The starting design is a 67-residue minibinder with three helices, set against the Vibrio antitoxin YwqK. All structures and outcomes here are computed: candidates are judged on a predicted interface, and none is assayed.

Target sequence: MIMRVTEEELEFEDDALIYNGGLFTGVVFSTYSNGTLREEHSYVNGFLEGKCKEWHENGQLSKEWTQCSGNNSMLISQWYENSTCKSRGTYEHGVELNYIEWDKNGHLIEERELEVGSNLHQYLEKMRKLSAR

Starting binder: MKKLTIKEKMEEFIEEMIELVKEIAGDDPEKVKELSEIIREAAEAQQGADNRDFRKLLKEFIEELKK

Co-folded model of the target and the binder:
Amino acid sequence: MIMRVTEEELEFEDDALIYNGGLFTGVVFSTYSNGTLREEHSYVNGFLEGKCKEWHENGQLSKEWTQCSGNNSMLISQWYENSTCKSRGTYEHGVELNYIEWDKNGHLIEERELEVGSNLHQYLEKMRKLSAR
Amino acid sequence: MKKLTIKEKMEEFIEEMIELVKEIAGDDPEKVKELSEIIREAAEAQQGADNRDFRKLLKEFIEELKK
């Protein structure tokens, strides 16, 4: 059985989410004012981990990613309310490695790539090194 | 005492990390600005950066700035 709770049912102990005196494992969800599902975020032992989804008020998926433990690249996908792809980006240690965005008709708006040697790239290299220890 | 939301708790963490940067590099205002921007960008890049590994590693990164 997967525990599904609202944020109001949870407390913090330091940075970790607590439910009934223990570290929370389950899904935190929220709804729009009309009762439709807005967010579902997965937690393991008090921290974000696993599948995360968000929706537009019309019920179409708006955002999806899987939060991984460890050092894996994370893909974040977003969609417009008409279900066309809005963006895709890959992230590592919070650093955007690449990002692409289209308009509602599928035409490319923007492409970004992490600049080699940039301050963010240097930060990422340090985080990779710390993570490998 | 007011109960923090998940988003407010993440913002509190970011502010704590920025304060730590100021303690370590406070006599170099350009370095403080640069590191603070990196920390905020990394923490805000996506909502899904709120996990134990990220928080732990960011603290370690900042602590490694000490000589």

The binder's N-terminal loop and first helix lie against target E7 to L17. Its second helix rests on target G94, N119, L120 and Y123, and the following loop reaches target F47 and W65. Its third helix meets target H93 and the stretch from Y123 to R133. Each candidate is built from, and compared with, the best design so far, called the incumbent.

## Candidate 1

The replacement is F to S at position 61, where the binder's third helix lays a ring against target Y123, K126 and M127. Predicted affinity falls sharply. S61 reaches only K126, and binder E64 loses its salt bridge to target R133. A small polar side chain probably leaves this largely nonpolar patch uncovered.

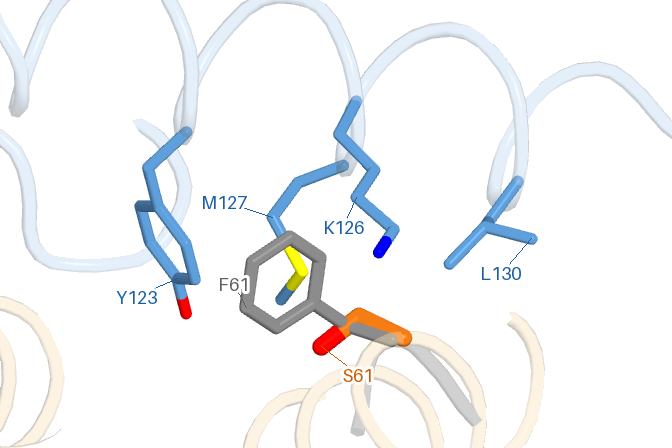
F to S at binder position 61, with the old side chain gray, the new one orange, and target Y123, K126, M127 and L130 blue. Dashes in these pictures mark polar contacts in a single prediction; the text goes by what most predictions agree on, which may be fewer bonds.

## Candidate 2

In the same helix, F to M at position 54 removes a ring resting on target H93. The candidate ranks lower. M54 finds no lasting contact, suggesting that a flexible chain cannot stand in for the flat ring.

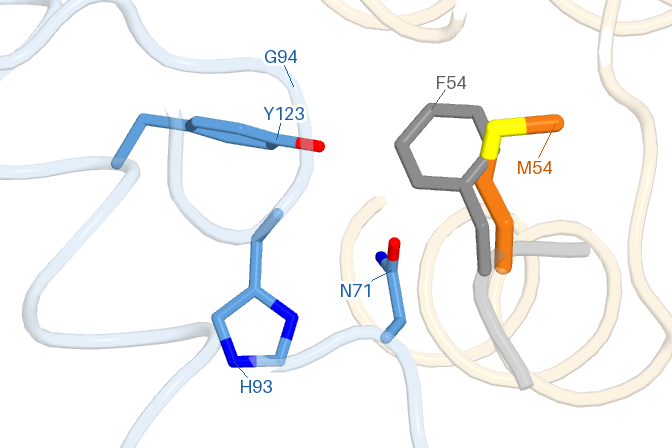
F to M at binder position 54, near target H93, G94 and Y123.

## Candidate 3

L to F at position 57 enlarges a third-helix side chain that sits against target M127, L130 and S131. The modelled interaction gets weaker. F57 touches the same residues, so the contacts leave the loss unexplained; the ring may simply fit less comfortably.

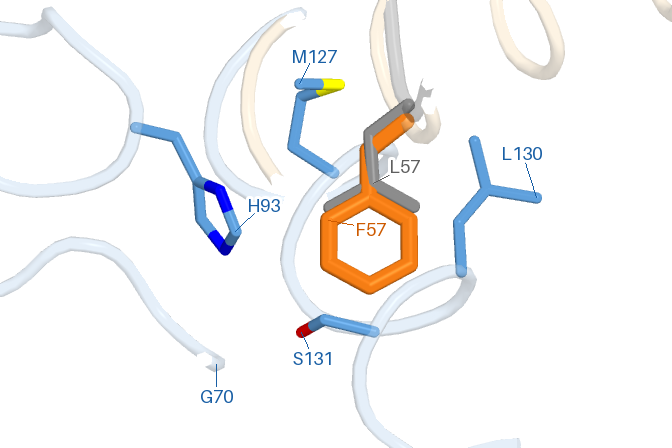
L to F at binder position 57, beside target M127, L130 and S131.

## Candidate 4

E to V at position 41, in the second helix, comes with D to A at loop position 53. E41 grazes target G94 and L120, while D53 hydrogen-bonds to the backbone of target G70. The pair is inferior by the score. A53 cannot form that bond, V41 only brushes G94, and binder A42, A45 and R52 each lose a contact. Gains at binder K9 and G48 apparently do not compensate, and the two replacements cannot be judged separately.

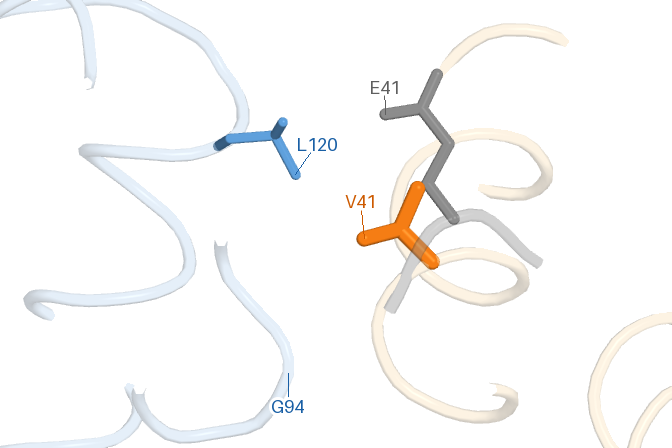
E to V at binder position 41, with target G94 and L120.

## Candidate 5

A to L at position 45 lengthens a second-helix residue touching target Y91 and G94. Predicted affinity is essentially unchanged, and the starting design remains the incumbent. L45 keeps the same partners, so the site seems to accept extra bulk without rewarding it.

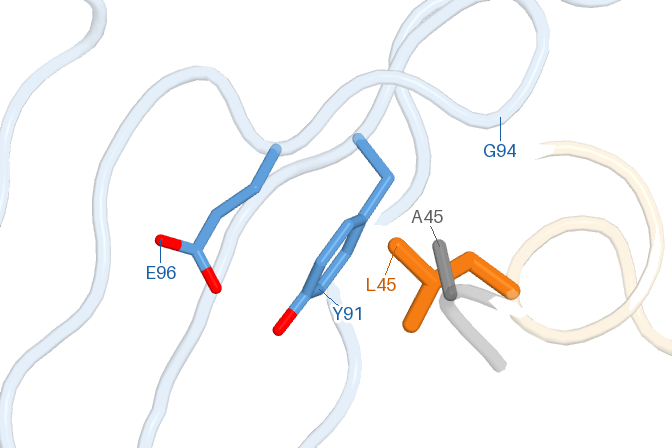
A to L at binder position 45, with target Y91, G94 and E96.

## Candidate 6

The replacements are K to L at position 3, T to G at position 5, R to Q at position 52 and L to M at position 58. K3 hydrogen-bonds to the backbone of target E8 and L10, and T5 skims target E7 and F12. R52 lies on target F47, and L58 on target Y123. This candidate is expected to be a weaker binder. Positions 5, 52 and 58 keep their partners, but L3 has no side-chain donor and loses hold of the target. That is a plausible cause, though it is not tested alone.

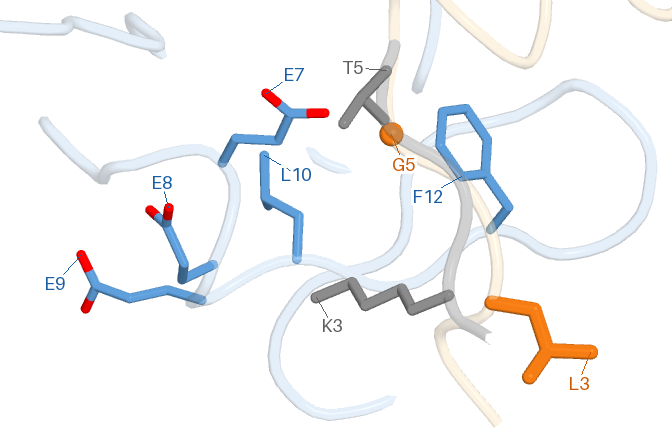
K to L at binder position 3 and T to G at position 5, near target E7, E8, L10 and F12.

## Candidate 7

F to A at position 13, in the first helix, accompanies three third-helix replacements: F to H at position 54, R to L at position 55 and L to Y at position 58. F13 has no stable target contact, F54 touches target H93, R55 pairs with target D15, and L58 meets target Y123. The candidate ranks far lower. H54 stays on H93, and Y58 hydrogen-bonds to Y123 and reaches target M127, but L55 gives up the salt bridge and the binder shifts on the target. Shrinking F13 might also loosen the binder's own fold; no single cause can be assigned.

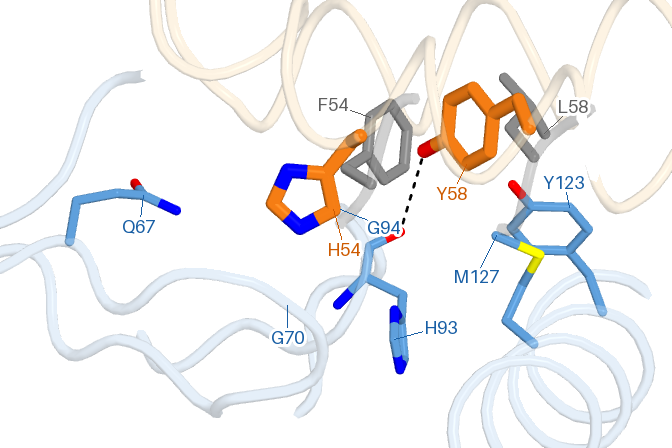
F to H at binder position 54 and L to Y at position 58, near target H93, Y123 and M127.

## Candidate 8

Q to E at position 46 puts a charge at the end of the second helix, where Q46 only brushes target M74 and G94. Predicted affinity rises, and this becomes the incumbent. E46 hydrogen-bonds to target Q67 and the G94 backbone, and nestles against target H93 and G94. The carboxylate, a strong hydrogen-bond acceptor, probably anchors the helix to these target loops. Binder D50 also gains a hydrogen bond to target Y43, and binder K9 a salt bridge to target D15.

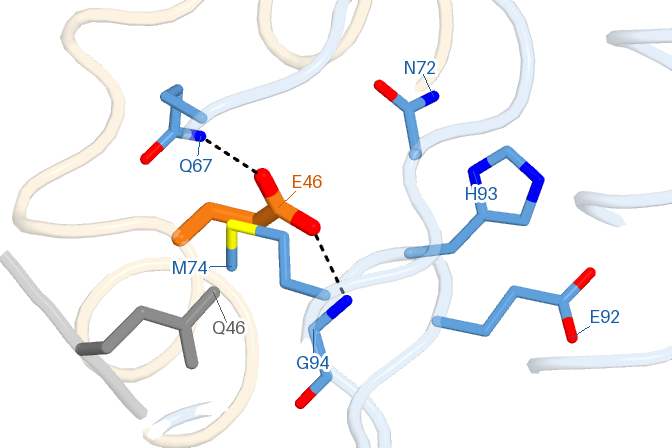
Q to E at binder position 46, with the old binder laid onto the new pose, near target Q67, H93 and G94.

## Candidate 9

A to V at position 42 is paired with R to K at position 52. A42, in the second helix, touches target G94 and Y123, and loop residue R52 rests on target F47. The result is superior by the score, and both are carried forward. Each keeps its partners, while binder E41 now meets target L120 and binder E60 forms a salt bridge with target R133. V42 may fill its space more snugly, but its contribution is not isolated.

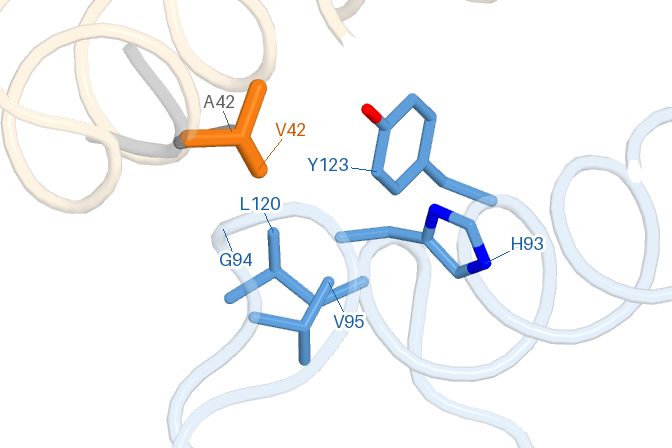
A to V at binder position 42, with target G94, L120 and Y123.

## Candidate 10

E to N at position 60 removes the third-helix charge that pairs with target R133. The modelled interaction weakens. Shorter and neutral, N60 merely grazes target L130, which points to the lost salt bridge as the likely cost.

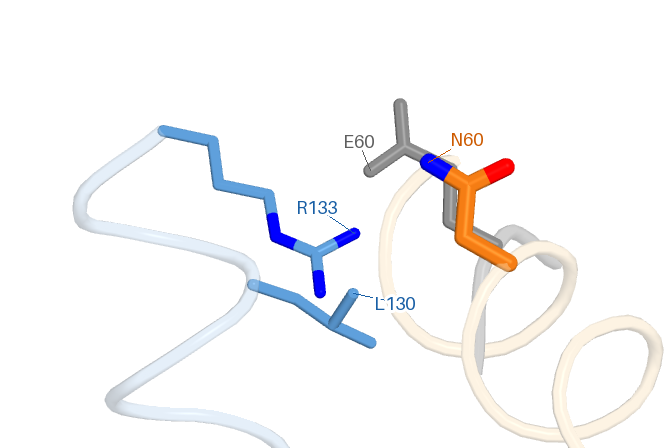
E to N at binder position 60, with target L130 and R133.

## Candidate 11

This candidate combines I to V at position 6, D to Y at position 53, L to K at position 57 and F to L at position 61. I6 touches target E7, F12 and L17, and D53 bonds to the target G70 backbone. L57 and F61 together cover the target helix from Y123 to S131. Predicted affinity falls steeply. V6 no longer reaches L17, Y53 makes only glancing contacts, and L61 loses M127. K57 bonds to the target L130 backbone but leaves S131. Thinner packing at several sites probably adds up.

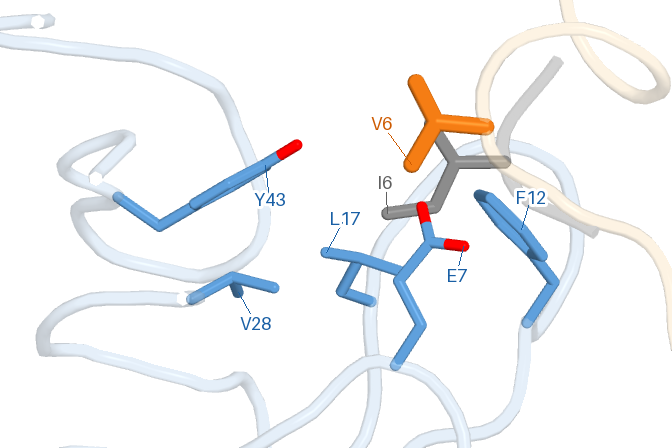
I to V at binder position 6, with target E7, F12 and L17.

## Candidate 12

D to F at position 50 comes with K to R at position 59. Loop residue D50 hydrogen-bonds to target Y43 and lies against target L48, backbone bonded to backbone; K59 has no persistent partner. The candidate ranks about level, and neither replacement is kept. F50 retains the backbone bond and settles on target F12 and Y43, while R59 stays free. New ring packing may roughly offset the lost side-chain hydrogen bond.

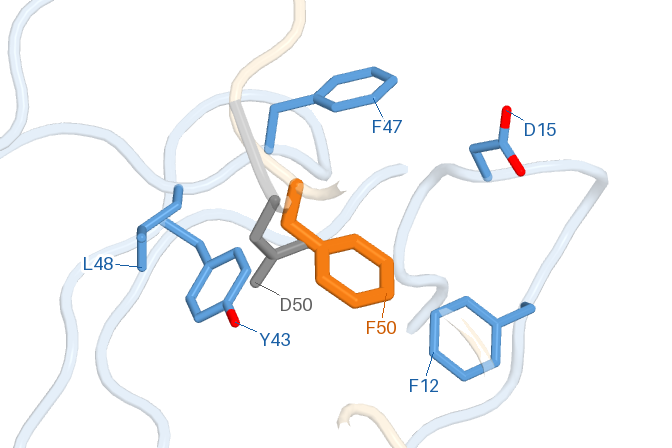
D to F at binder position 50, with target F12, Y43 and L48.

## Candidate 13

K to N at position 67 alters the binder's last residue, which has no steady hold on the target. Predicted affinity stays about the same, so the incumbent stands. N67 likewise lies clear of the interface, presumably the reason it matters little.

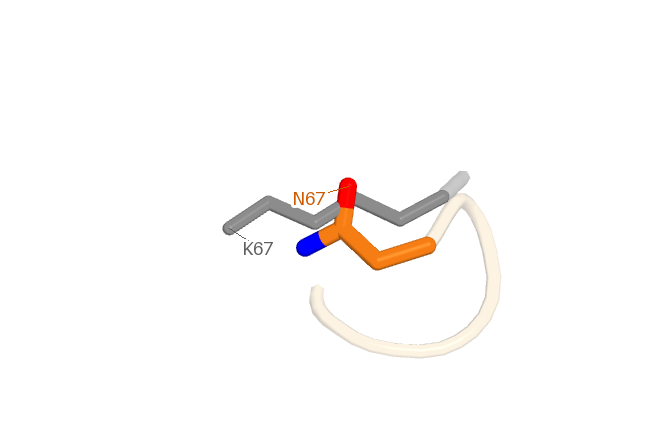
K to N at binder position 67, with no target residue close enough to draw.

## Candidate 14

Three loop replacements, Q to R at position 47, A to P at position 49 and D to F at position 50, join F to Y at position 61. Q47 rests on target L48 and W65, A49 has no regular contact, D50 bonds to target Y43 and L48, and F61 covers target Y123, K126 and M127. The candidate is expected to be a stronger binder and becomes the incumbent.

R47 and Y61 keep their partners, although R47 sits near the like charge of target K63. P49 touches target D15, and F50 packs against target F12, L17 and L48 as binder I6 withdraws from F12 and L17. Proline may stiffen the loop and help seat the ring. Since F50 brings no gain in candidate 12, the benefit probably depends on at least one of the accompanying replacements.

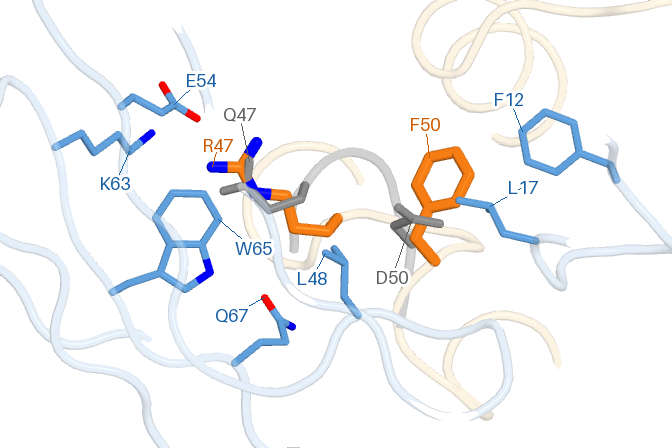
Q to R at binder position 47 and D to F at position 50, with target F12, L17, L48, K63 and W65.

## Candidate 15

The replacements are M to F at position 1, I to W at position 6, F to Y at position 54 and Y to F at position 61. M1 has no settled contact, I6 touches target E7, F54 now rests on target M127, and Y61 covers target Y123, K126 and M127. The candidate is far inferior by the score. F1 stays free, W6 adds target L17, Y54 trades M127 for a hydrogen bond to Y123, and F61 keeps its partners. These contacts hardly explain so large a drop, though the bulk of W6 or the hydroxyl of Y54 may fit poorly.

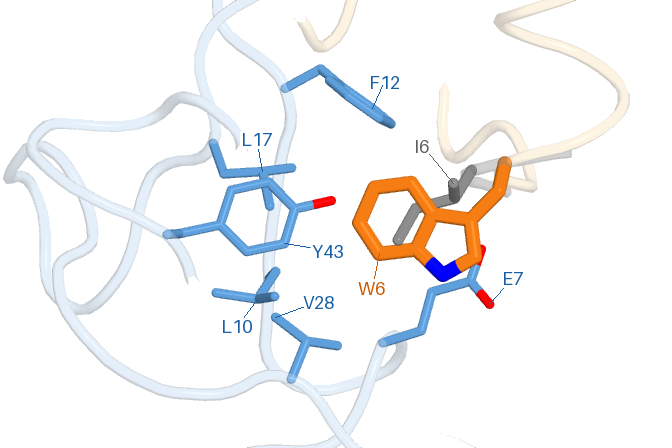
I to W at binder position 6, near target E7, F12 and L17.

## Candidate 16

R to M at position 47 is combined with L to T at position 57. R47 lies on target L48 and W65 near K63, and L57 spans target M127, L130 and S131. Predicted affinity falls. M47 removes the like-charge pairing but exchanges W65 for target H41, while T57 reaches only M127. Binder E46 also loses its packing on target H93 and its bond to the G94 backbone. These losses likely outweigh any relief from repulsion.

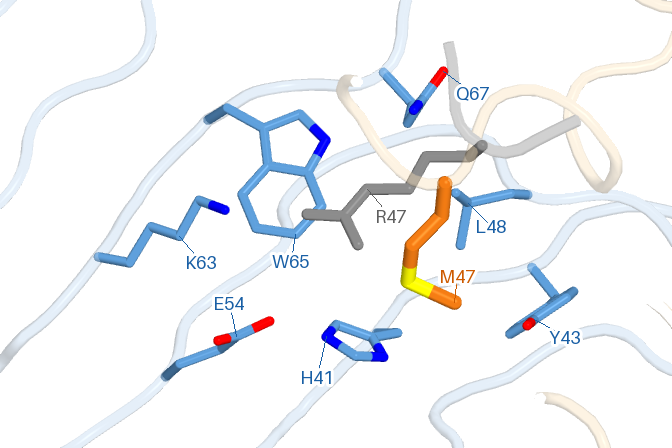
R to M at binder position 47, with target H41, L48, K63 and W65.

## Candidate 17

This candidate carries K to A at position 52, F to R at position 54, R to G at position 55 and E to I at position 64. K52 touches target F47, F54 rests on target M127, R55 pairs with target D15, and E64 skims target L130 and R133. The modelled interaction gets much weaker. A52 still meets F47 and I64 packs on L130, but R54 leaves M127 to bond with target G70 and H93, and G55 loses the salt bridge. Glycine may also destabilize the third helix, though the causes cannot be separated.

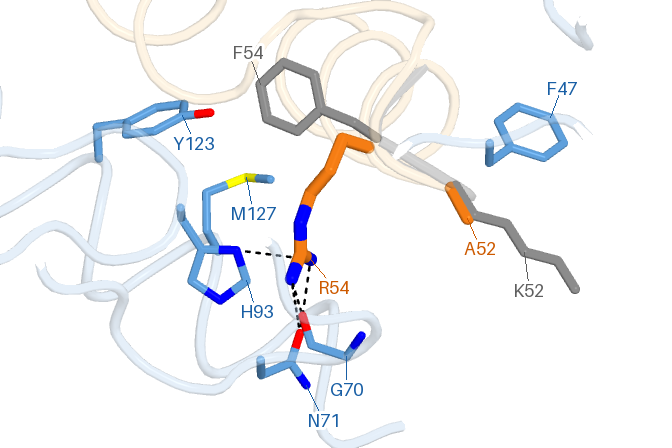
F to R at binder position 54 and K to A at position 52, with target F47, G70, H93 and M127.

## The resulting design

Candidate 14 is the best overall, ranking far above the start with a confidently predicted interface. It carries V42, E46, R47, P49, F50, K52 and Y61.

Final binder: MKKLTIKEKMEEFIEEMIELVKEIAGDDPEKVKELSEIIREVAEAERGPFNKDFRKLLKEYIEELKK

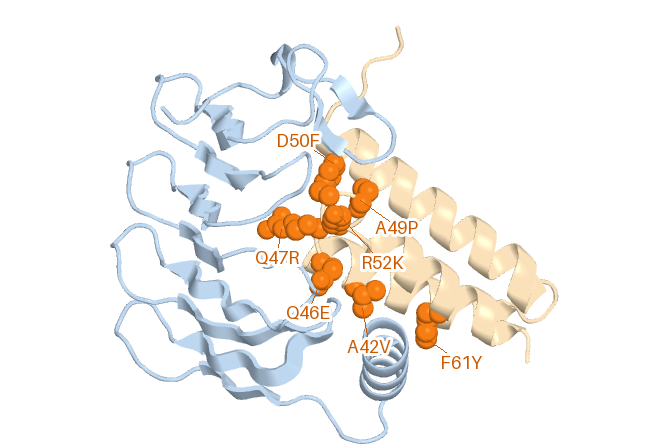
The final complex, with the target pale blue, the binder pale orange, and side chains that differ from the start as orange spheres.

The predictions favor a binder whose third helix covers target Y123, K126, M127, L130 and S131, using an aromatic ring at position 61, L at 57 and F at 54. They also favor E at binder position 46, bonding to the target loop at H93 and G94, and E at 60, paired with target R133. Each of these five positions is supported by a single replacement.

Evidence from combined replacements is less direct. It favors V at binder position 42 against target G94 and Y123, and a loop with R47 on target W65, P49 on target D15 and F50 on target F12, L17 and L48. It also supports keeping binder K3, D53 and R55 as polar partners. Binder E34 and I38 hold the target helix around N119 but are never varied.

The predictions argue against a small polar residue at binder position 61, a ring at 57, a flexible chain at 54 and loss of the charge at 60. Extra bulk at 45 or a change at the C-terminus brings no predicted gain.